Side-chain preferences of a minibinder against a lipocalin-like protein

The starting design is a helical minibinder of 88 residues, modelled against the strands and adjoining loops of a lipocalin-like domain-containing protein from Burkholderiales. The structures and the changes in binding are all computed, and none is measured.

Target sequence: MALAAAALVALATGCSGSEPRAEQFVGKWKSSRLATAPLHMHGNGEWEIRSADSQVMQYGLWQLEGQRMVWNIKIDGRLERDVNAIVSAGKNRFELRERDGSVTRFERLE

Starting design: MTMDRFLRAFALALFKNREELRRAIRRAEREGDPASRELARVLRKIDEVEEEEPSEELIEEFKRASRAYMRRHELTAFSFPMRLLAPQ

Predicted structure:
């Protein structure tokens, strides 16, 4: 199964380029949805979203799984997991596909 | 982090950014299910607040409506703002 899945990905995406790397996402980002609450992504796998007055609104862990970004937040002693397909990723911009099919764009602020 | 702390912060963030608040209202109204309609009703009350911040009672209404909305649409604390603030 793993070999067949890898072969299919390689064949289907042979011209698509490399998988996203974590360092591409480290930094401070402006969301197309909540522009006044920047996303901070750290190299140690932590993230937070801060309000305009710099108070933390959310925080948790992030990681990459192939072409997907996995979000985890510990809420009320429970772990909540969310997954987004990475539509595109560059030095100053990345895009994620949400569960409803819409795209969230992030533009680097730092 | 607790869900109560997150939802309070989100309510206050929406209150301070009326463009996003009104976008959230339009999204919830378009969805039409009972949980979405109730959330839209509460968000409209927040948009009508003339004081410097919503009352504690109104924030509690928002928390209840938000939890019901998240259950109905199977959302996490992360995906809830993303869905509610989705572009048109």
């Amino acid at each position: 199964m793993a070999l067949a899945a890898a072969a299919l990905v390689a064949l289907a995406t042979g011209c698509s380029g490399s998988e996203p790397r974590a360092e591409q996402f480290v930094g401070k980002w402006k969301s197309s949805r909540l522009a006044t609450a920047p996303l901070h992504m750290h190299g140690n796998g932590e993230w937070e979203i801060r309000s305009a007055d710099s108070q933390v609104m959310q925080y948790g862990l992030w990681q990459l799984e192939g072409q997907r970004m996995v979000w985890n937040i510990k809420i009320d002693g429970r772990l909540e997991r969310d997954v987004n397909a990475i539509v595109s990723a560059g030095k100053n911009r990345f895009e994620l596909r949400e569960r409803d099919g819409s795209v969230t764009r992030f533009e680097r602020l730092e | 982090m607790t869900m109560d702390r997150f939802l309070r912060a989100f309510a206050l963030a929406l209150f301070k950014n009326r463009e996003e608040l009104r976008r959230a209202i339009r999204r919830a109204e378009r969805e039409g299910d009972p949980a979405s309609r109730e959330l839209a009703r509460v968000l409209r009350k927040i948009d009508e607040v003339e004081e410097e911040e919503p009352s504690e009672e109104l924030i509690e209404e928002f928390k209840r409506a938000s939890r019901a909305y998240m259950r109905r649409h199977e959302l996490t604390a992360f995906s809830f703002p993303m869905r509610l603030l989705a572009p048109q």

The binder's first helix lies over target Met57, and its second reaches the target loop from Arg33 to Thr36. Its fifth helix runs from the strands bearing target Trp71 and Asp82 to that same loop. Each round alters the parent sequence, meaning the best design so far.

The first round introduces A9E, which is predicted to improve binding and enters the parent sequence. Glu9 rests against target Met57, as the alanine did. Elsewhere, binder Lys16 gains a salt bridge to target Asp53 and binder Glu20 a hydrogen bond to target Thr36, while some nonpolar packing is lost. The benefit may therefore be indirect.

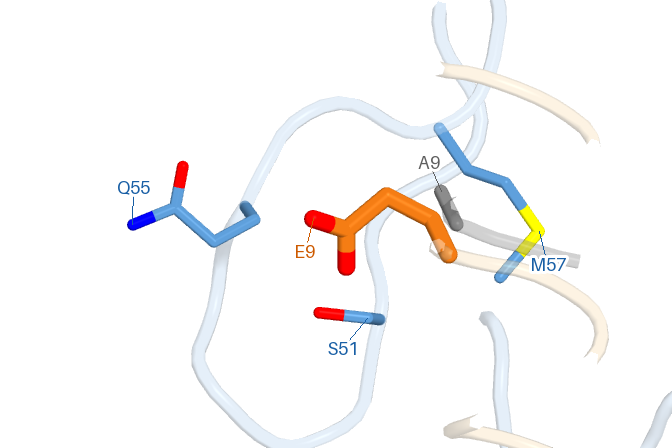
A9E beside target Ser51, Gln55 and Met57, with the old side chain gray, the new one orange and target residues blue. Dashes in these pictures mark polar contacts in a single prediction; some don't hold up in repeat predictions, and the text doesn't count them.

With L85F, in the fifth helix, predicted binding is much weaker. The phenylalanine lies against target Arg33 and Leu34, just as the leucine does, so a change of partners cannot explain the loss. A rigid ring may fit this loop less well than a branched aliphatic side chain.

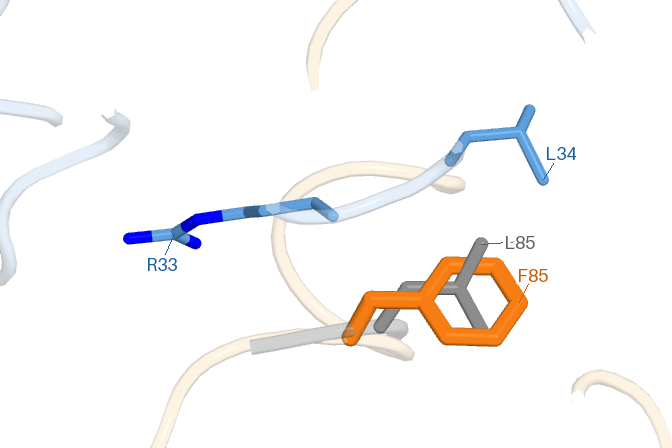
L85F with target Arg33 and Leu34.

A86V, in the loop after that helix, is predicted to be damaging. Alanine only grazes target Arg33, and valine grazes Arg33 and Asp100. These faint contacts offer no clear cause.

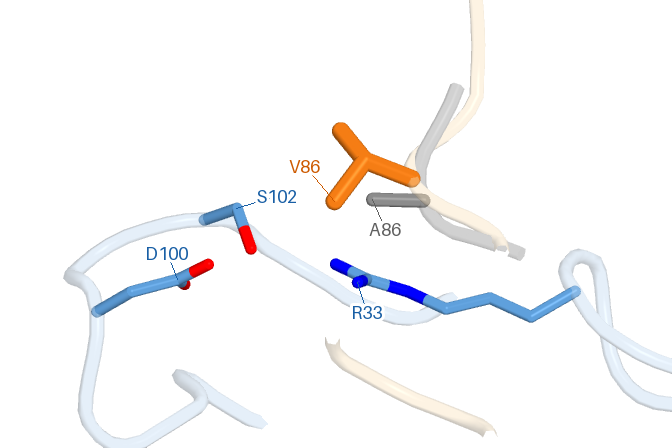
A86V with target Arg33, Asp100 and Ser102.

The next substitution, L85Y, is predicted to impair binding severely. Tyrosine also meets target Arg33 and Leu34, but binder Arg23 loses its hydrogen bond to the Arg33 backbone, and binder Phe78 leaves target Asp82. The result again suggests that a ring is too bulky here.

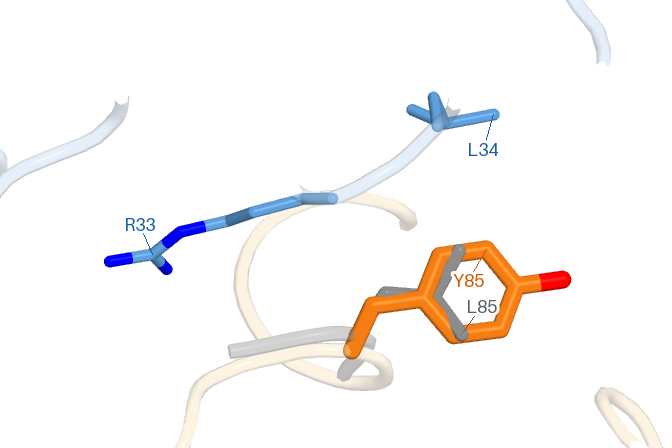
L85Y with target Arg33 and Leu34.

T2M and N17S arrive together, and predicted binding is weaker. Binder residue 2 stays at the fringe of target Ile75 and Asp76, while the short Ser17 gives up most of the asparagine's contact with target Thr36. That lost packing could matter, but the two effects cannot be separated.

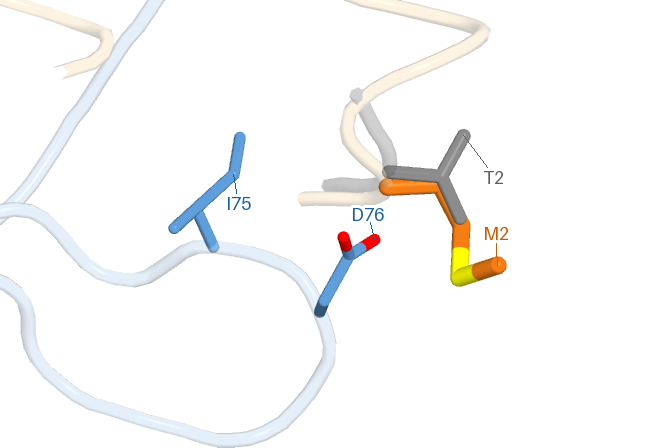
T2M with target Ile75 and Asp76.

L85P is predicted to impair binding. Proline keeps no steady contact with the target where leucine covers Arg33 and Leu34, and binder Glu20 and Arg23 each lose a hydrogen bond to that loop. Proline also lacks the amide hydrogen used in helical bonding, which may add to the cost.

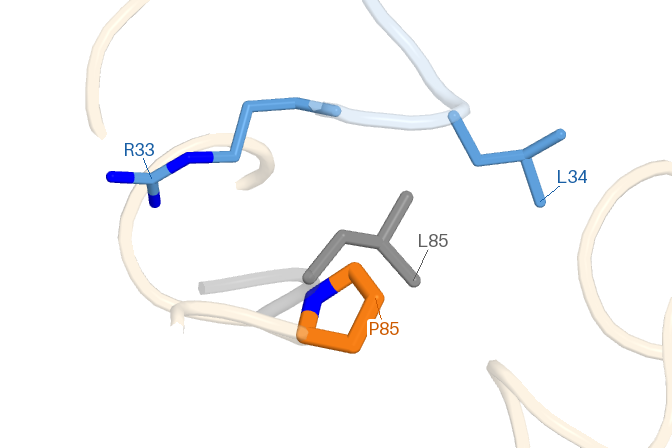
L85P with target Arg33 and Leu34.

With F78R, near the start of the fifth helix, predicted binding is stronger, and the substitution is carried forward. The phenylalanine packs against target Trp47, Trp71, Ile73 and Asp82. Arginine keeps all but Trp47, forms salt bridges with target Asp82 and Glu98, and hydrogen-bonds to Asn84. It seems to suit a site of mixed character, since its hydrocarbon stem can cover nonpolar groups while its charged tip pairs with the acids.

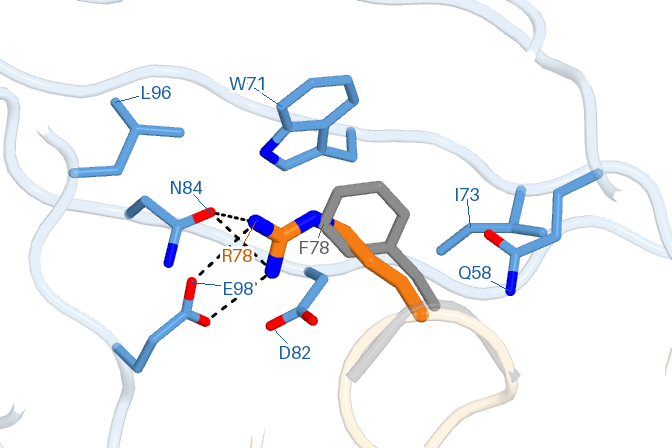
F78R with target Gln58, Trp71, Ile73, Asp82, Asn84, Leu96 and Glu98.

The pair A77H and P87Q is predicted to be very damaging. His77 keeps the backbone hydrogen bonds to target Gln58 and Glu80 and adds packing against Gln58, Ile73 and Ile75, but binder Arg78 loses Ile73. Gln87 bonds to the backbone of target Ser32, where proline only brushed Arg33. This round alone cannot apportion the loss.

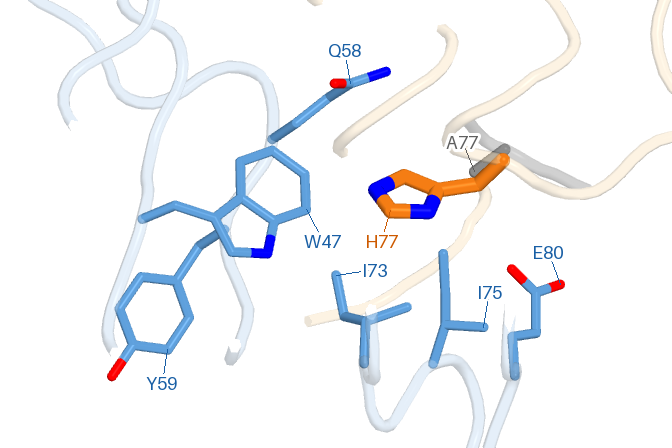
A77H with target Trp47, Gln58, Tyr59, Ile73, Ile75 and Glu80.

A13F, in the first helix, is predicted to be tolerated, and the parent sequence stands. The ring packs against target Leu34, Thr36, Ala37 and Met57, a surface the alanine scarcely reaches. Binder Phe10 and Glu20 lose their packing against Leu34, however, so the ring may largely be replacing its neighbours' contacts.

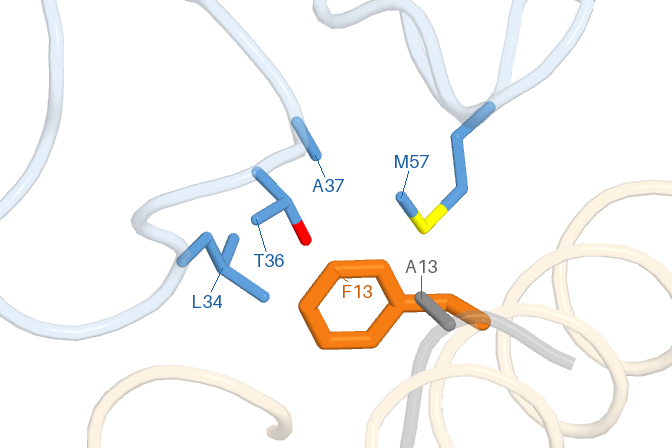
A13F with target Leu34, Thr36, Ala37 and Met57.

T76N, just before the fifth helix, leaves predicted binding about the same and is not adopted. Threonine rests on target Glu80 and hydrogen-bonds to Asp82, whereas asparagine touches them only lightly, and binder Ala77 loses its backbone bond to Glu80. These particular bonds appear dispensable.

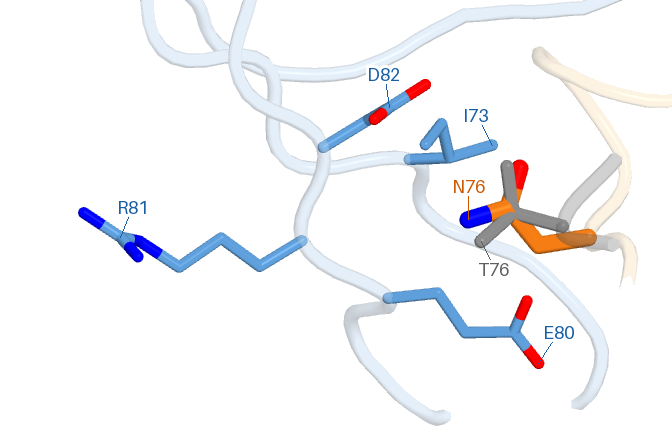
T76N with target Ile73, Glu80, Arg81 and Asp82.

A77H on its own is predicted to weaken binding. Histidine again packs against target Gln58, Ile73 and Ile75, this time adding a hydrogen bond to Glu80, and binder Arg78 again loses Ile73. The larger residue probably crowds its neighbour. The steeper fall in the earlier pair suggests that P87Q carries a further cost there.

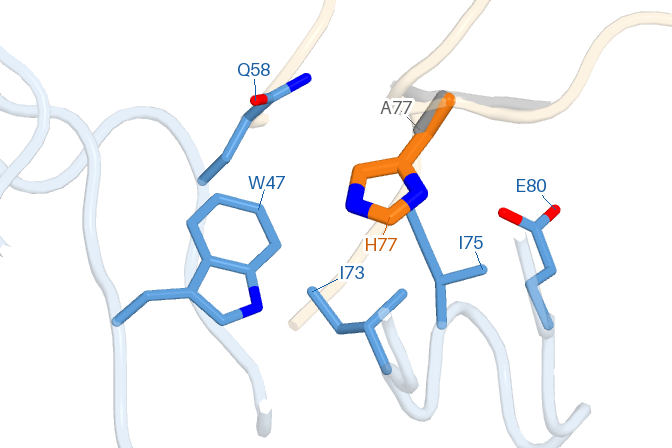
A77H with target Trp47, Gln58, Ile73, Ile75 and Glu80.

When E20Y is combined with A86W, predicted binding is far weaker. Tyr20, in the second helix, keeps the glutamate's packing against target Leu34 and its bond to the Ala35 backbone, but not its bond to the Leu34 backbone. Trp86 settles on target Ser102, which alanine hardly touches. Binder Phe6 and Glu9 lose target Met57, so the added bulk may unseat the first helix, though neither substitution can be singled out.

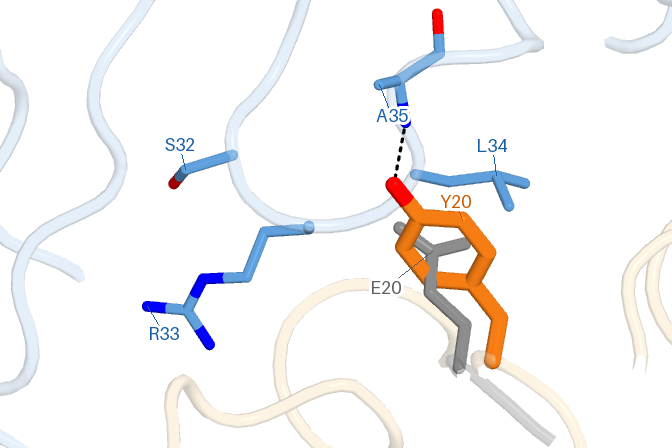
E20Y with target Ser32, Arg33, Leu34 and Ala35.

M3R together with P81L is predicted to be advantageous, and both join the parent sequence. Arg3, in the first helix, retains the methionine's packing against target Ile75 and its backbone bond to Asp76. It adds salt bridges to target Asp76 and Glu80, despite the like charge of the target's own Arg78 nearby. Leu81, like the proline, makes only light contact, but may favor a more regular fifth helix. Either substitution could account for the gain.

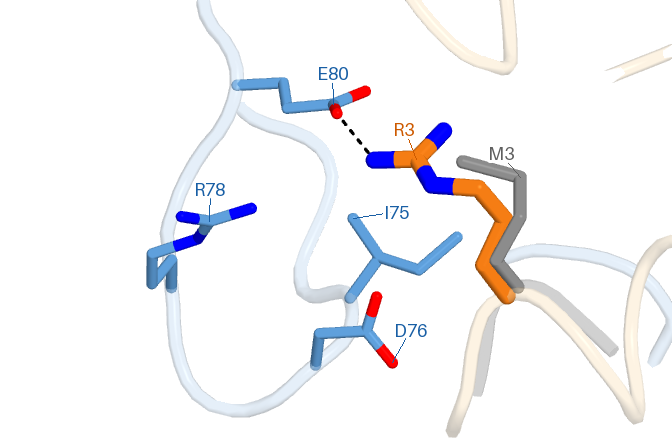
M3R with target Ile75, Asp76, Arg78 and Glu80.

R78W is predicted to impair binding greatly. Tryptophan packs against target Trp47, Trp71 and Asp82 and still bonds to Asn84, but the salt bridges to Asp82 and Glu98 disappear. The binder shifts on the target, and its Arg3 loses the bridge to target Asp76. As with the original phenylalanine, aromatic packing seems a poor replacement for charge pairing.

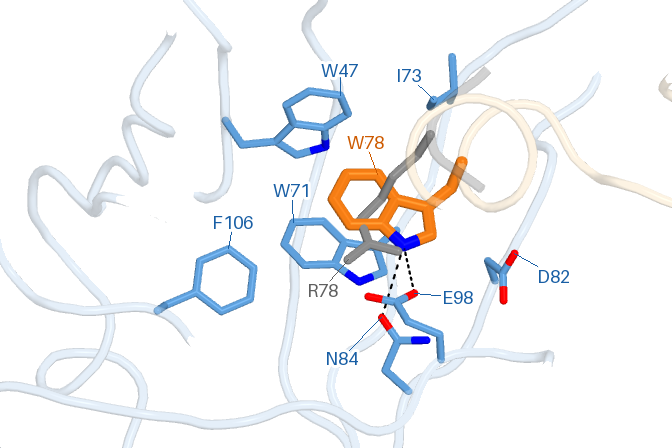
R78W with target Trp47, Trp71, Ile73, Asp82, Asn84, Glu98 and Phe106.

R3K makes little difference to predicted binding, so arginine stays. Lysine keeps the packing against target Ile75, the backbone bond to Asp76 and the salt bridge to Glu80. It loses the bridge to Asp76 but also avoids the close approach to target Arg78, and these changes may offset each other.

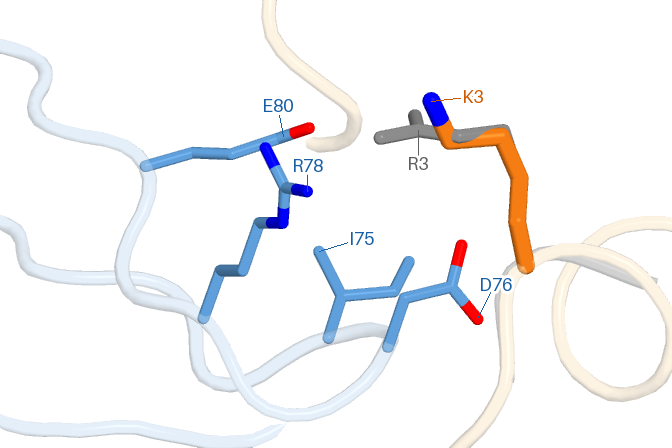
R3K with target Ile75, Asp76, Arg78 and Glu80.

Predicted binding is weaker with L85A. Alanine still meets target Arg33 but no longer reaches Leu34, and binder Arg23 loses its bond to the Arg33 backbone. Binder Leu81 picks up Leu34, apparently without compensating. Position 85 thus seems to need enough bulk to cover the loop, though less than an aromatic ring supplies.

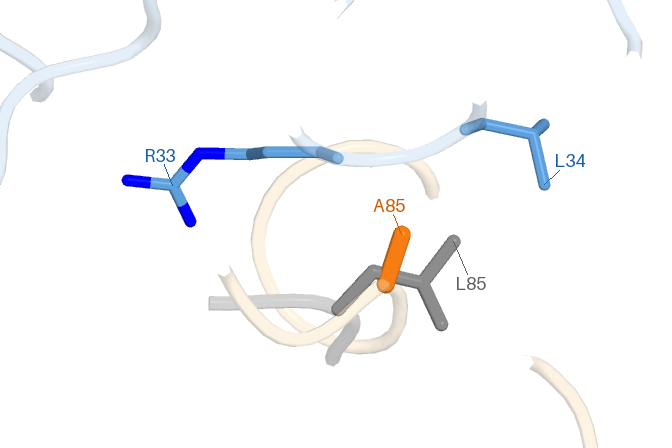
L85A with target Arg33 and Leu34.

R83Q, also in the fifth helix, is predicted to be neutral and is not retained. The arginine only skirts target Arg33, and glutamine has no lasting contact, consistent with a position that contributes little to the interface.

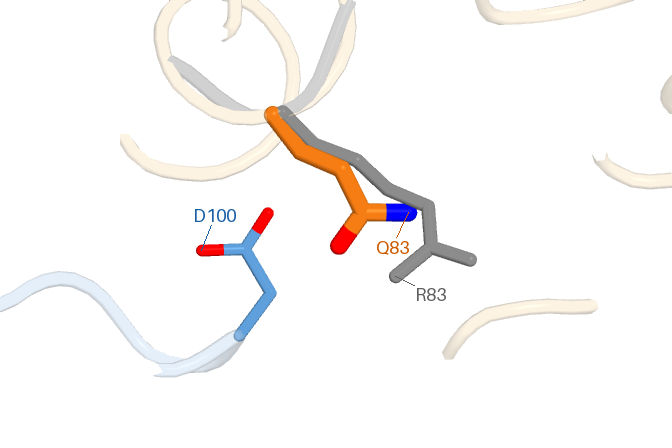
R83Q with target Asp100.

R78Q with L85W is predicted to be severely damaging. The complex cannot be modelled with confidence, so the new contacts are unknown. Glutamine cannot form the arginine's salt bridges to target Asp82 and Glu98, and tryptophan brings another ring to the leucine's site by target Arg33 and Leu34. Both may contribute.

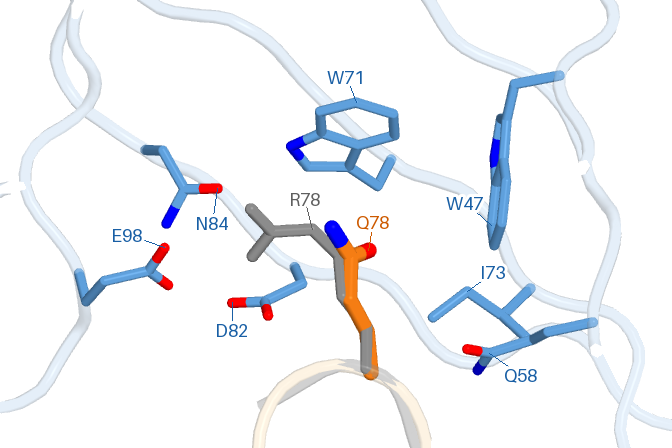
R78Q with target Trp47, Gln58, Trp71, Ile73, Asp82, Asn84 and Glu98.

E20A is predicted to be tolerated, and the parent sequence is unchanged. Alanine gives up the glutamate's hydrogen bond to the target Ala35 backbone and most of its contact with Leu34. Binder Asn17 gains a bond to target Thr36, which may make up the difference.

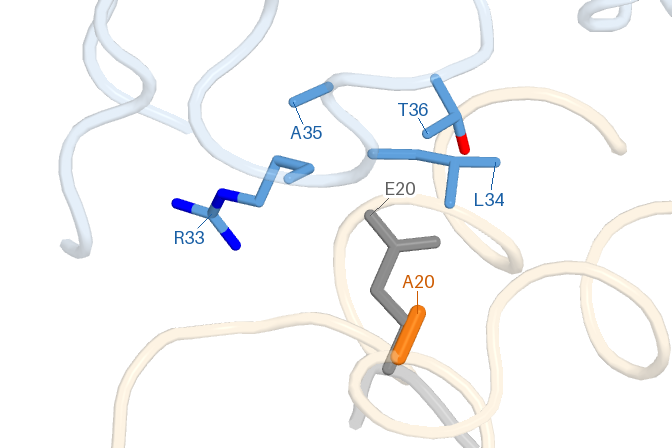
E20A with target Arg33, Leu34, Ala35 and Thr36.

The best design overall carries M3R, A9E, F78R and P81L. Its predicted binding is far stronger than that of the starting design, and its interface is modelled with confidence.

Final design: MTRDRFLREFALALFKNREELRRAIRRAEREGDPASRELARVLRKIDEVEEEEPSEELIEEFKRASRAYMRRHELTARSFLMRLLAPQ

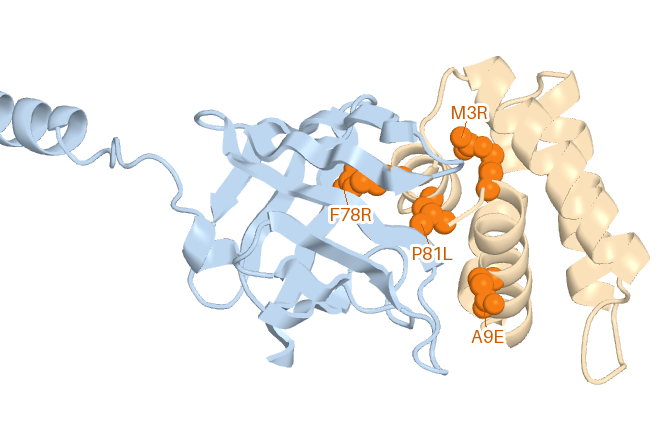
The final complex, with the target pale blue, the binder pale orange and side chains that differ from the start as orange spheres.

The predictions point most clearly to two binder positions in the fifth helix. At 78 they favor arginine, which lies on target Trp71 and Ile73 while pairing with Asp82 and Glu98. At 85 they favor leucine against target Arg33 and Leu34, ahead of both smaller and aromatic residues. At the first helix, the favored design has Phe6 and Glu9 over target Met57, and Lys16 paired with target Asp53. Arginine and lysine serve about equally at binder position 3, beside target Ile75 and Glu80, although the benefit of that charge is not separated from that of Leu81.

Binder positions 13, 20, 76 and 83 each accept the single substitution tried. The predictions argue for keeping alanine at 77 and 86, and for avoiding aromatic rings at 78 and 85 and proline at 85. On this target they favor matched charges and well-fitted side chains over added bulk.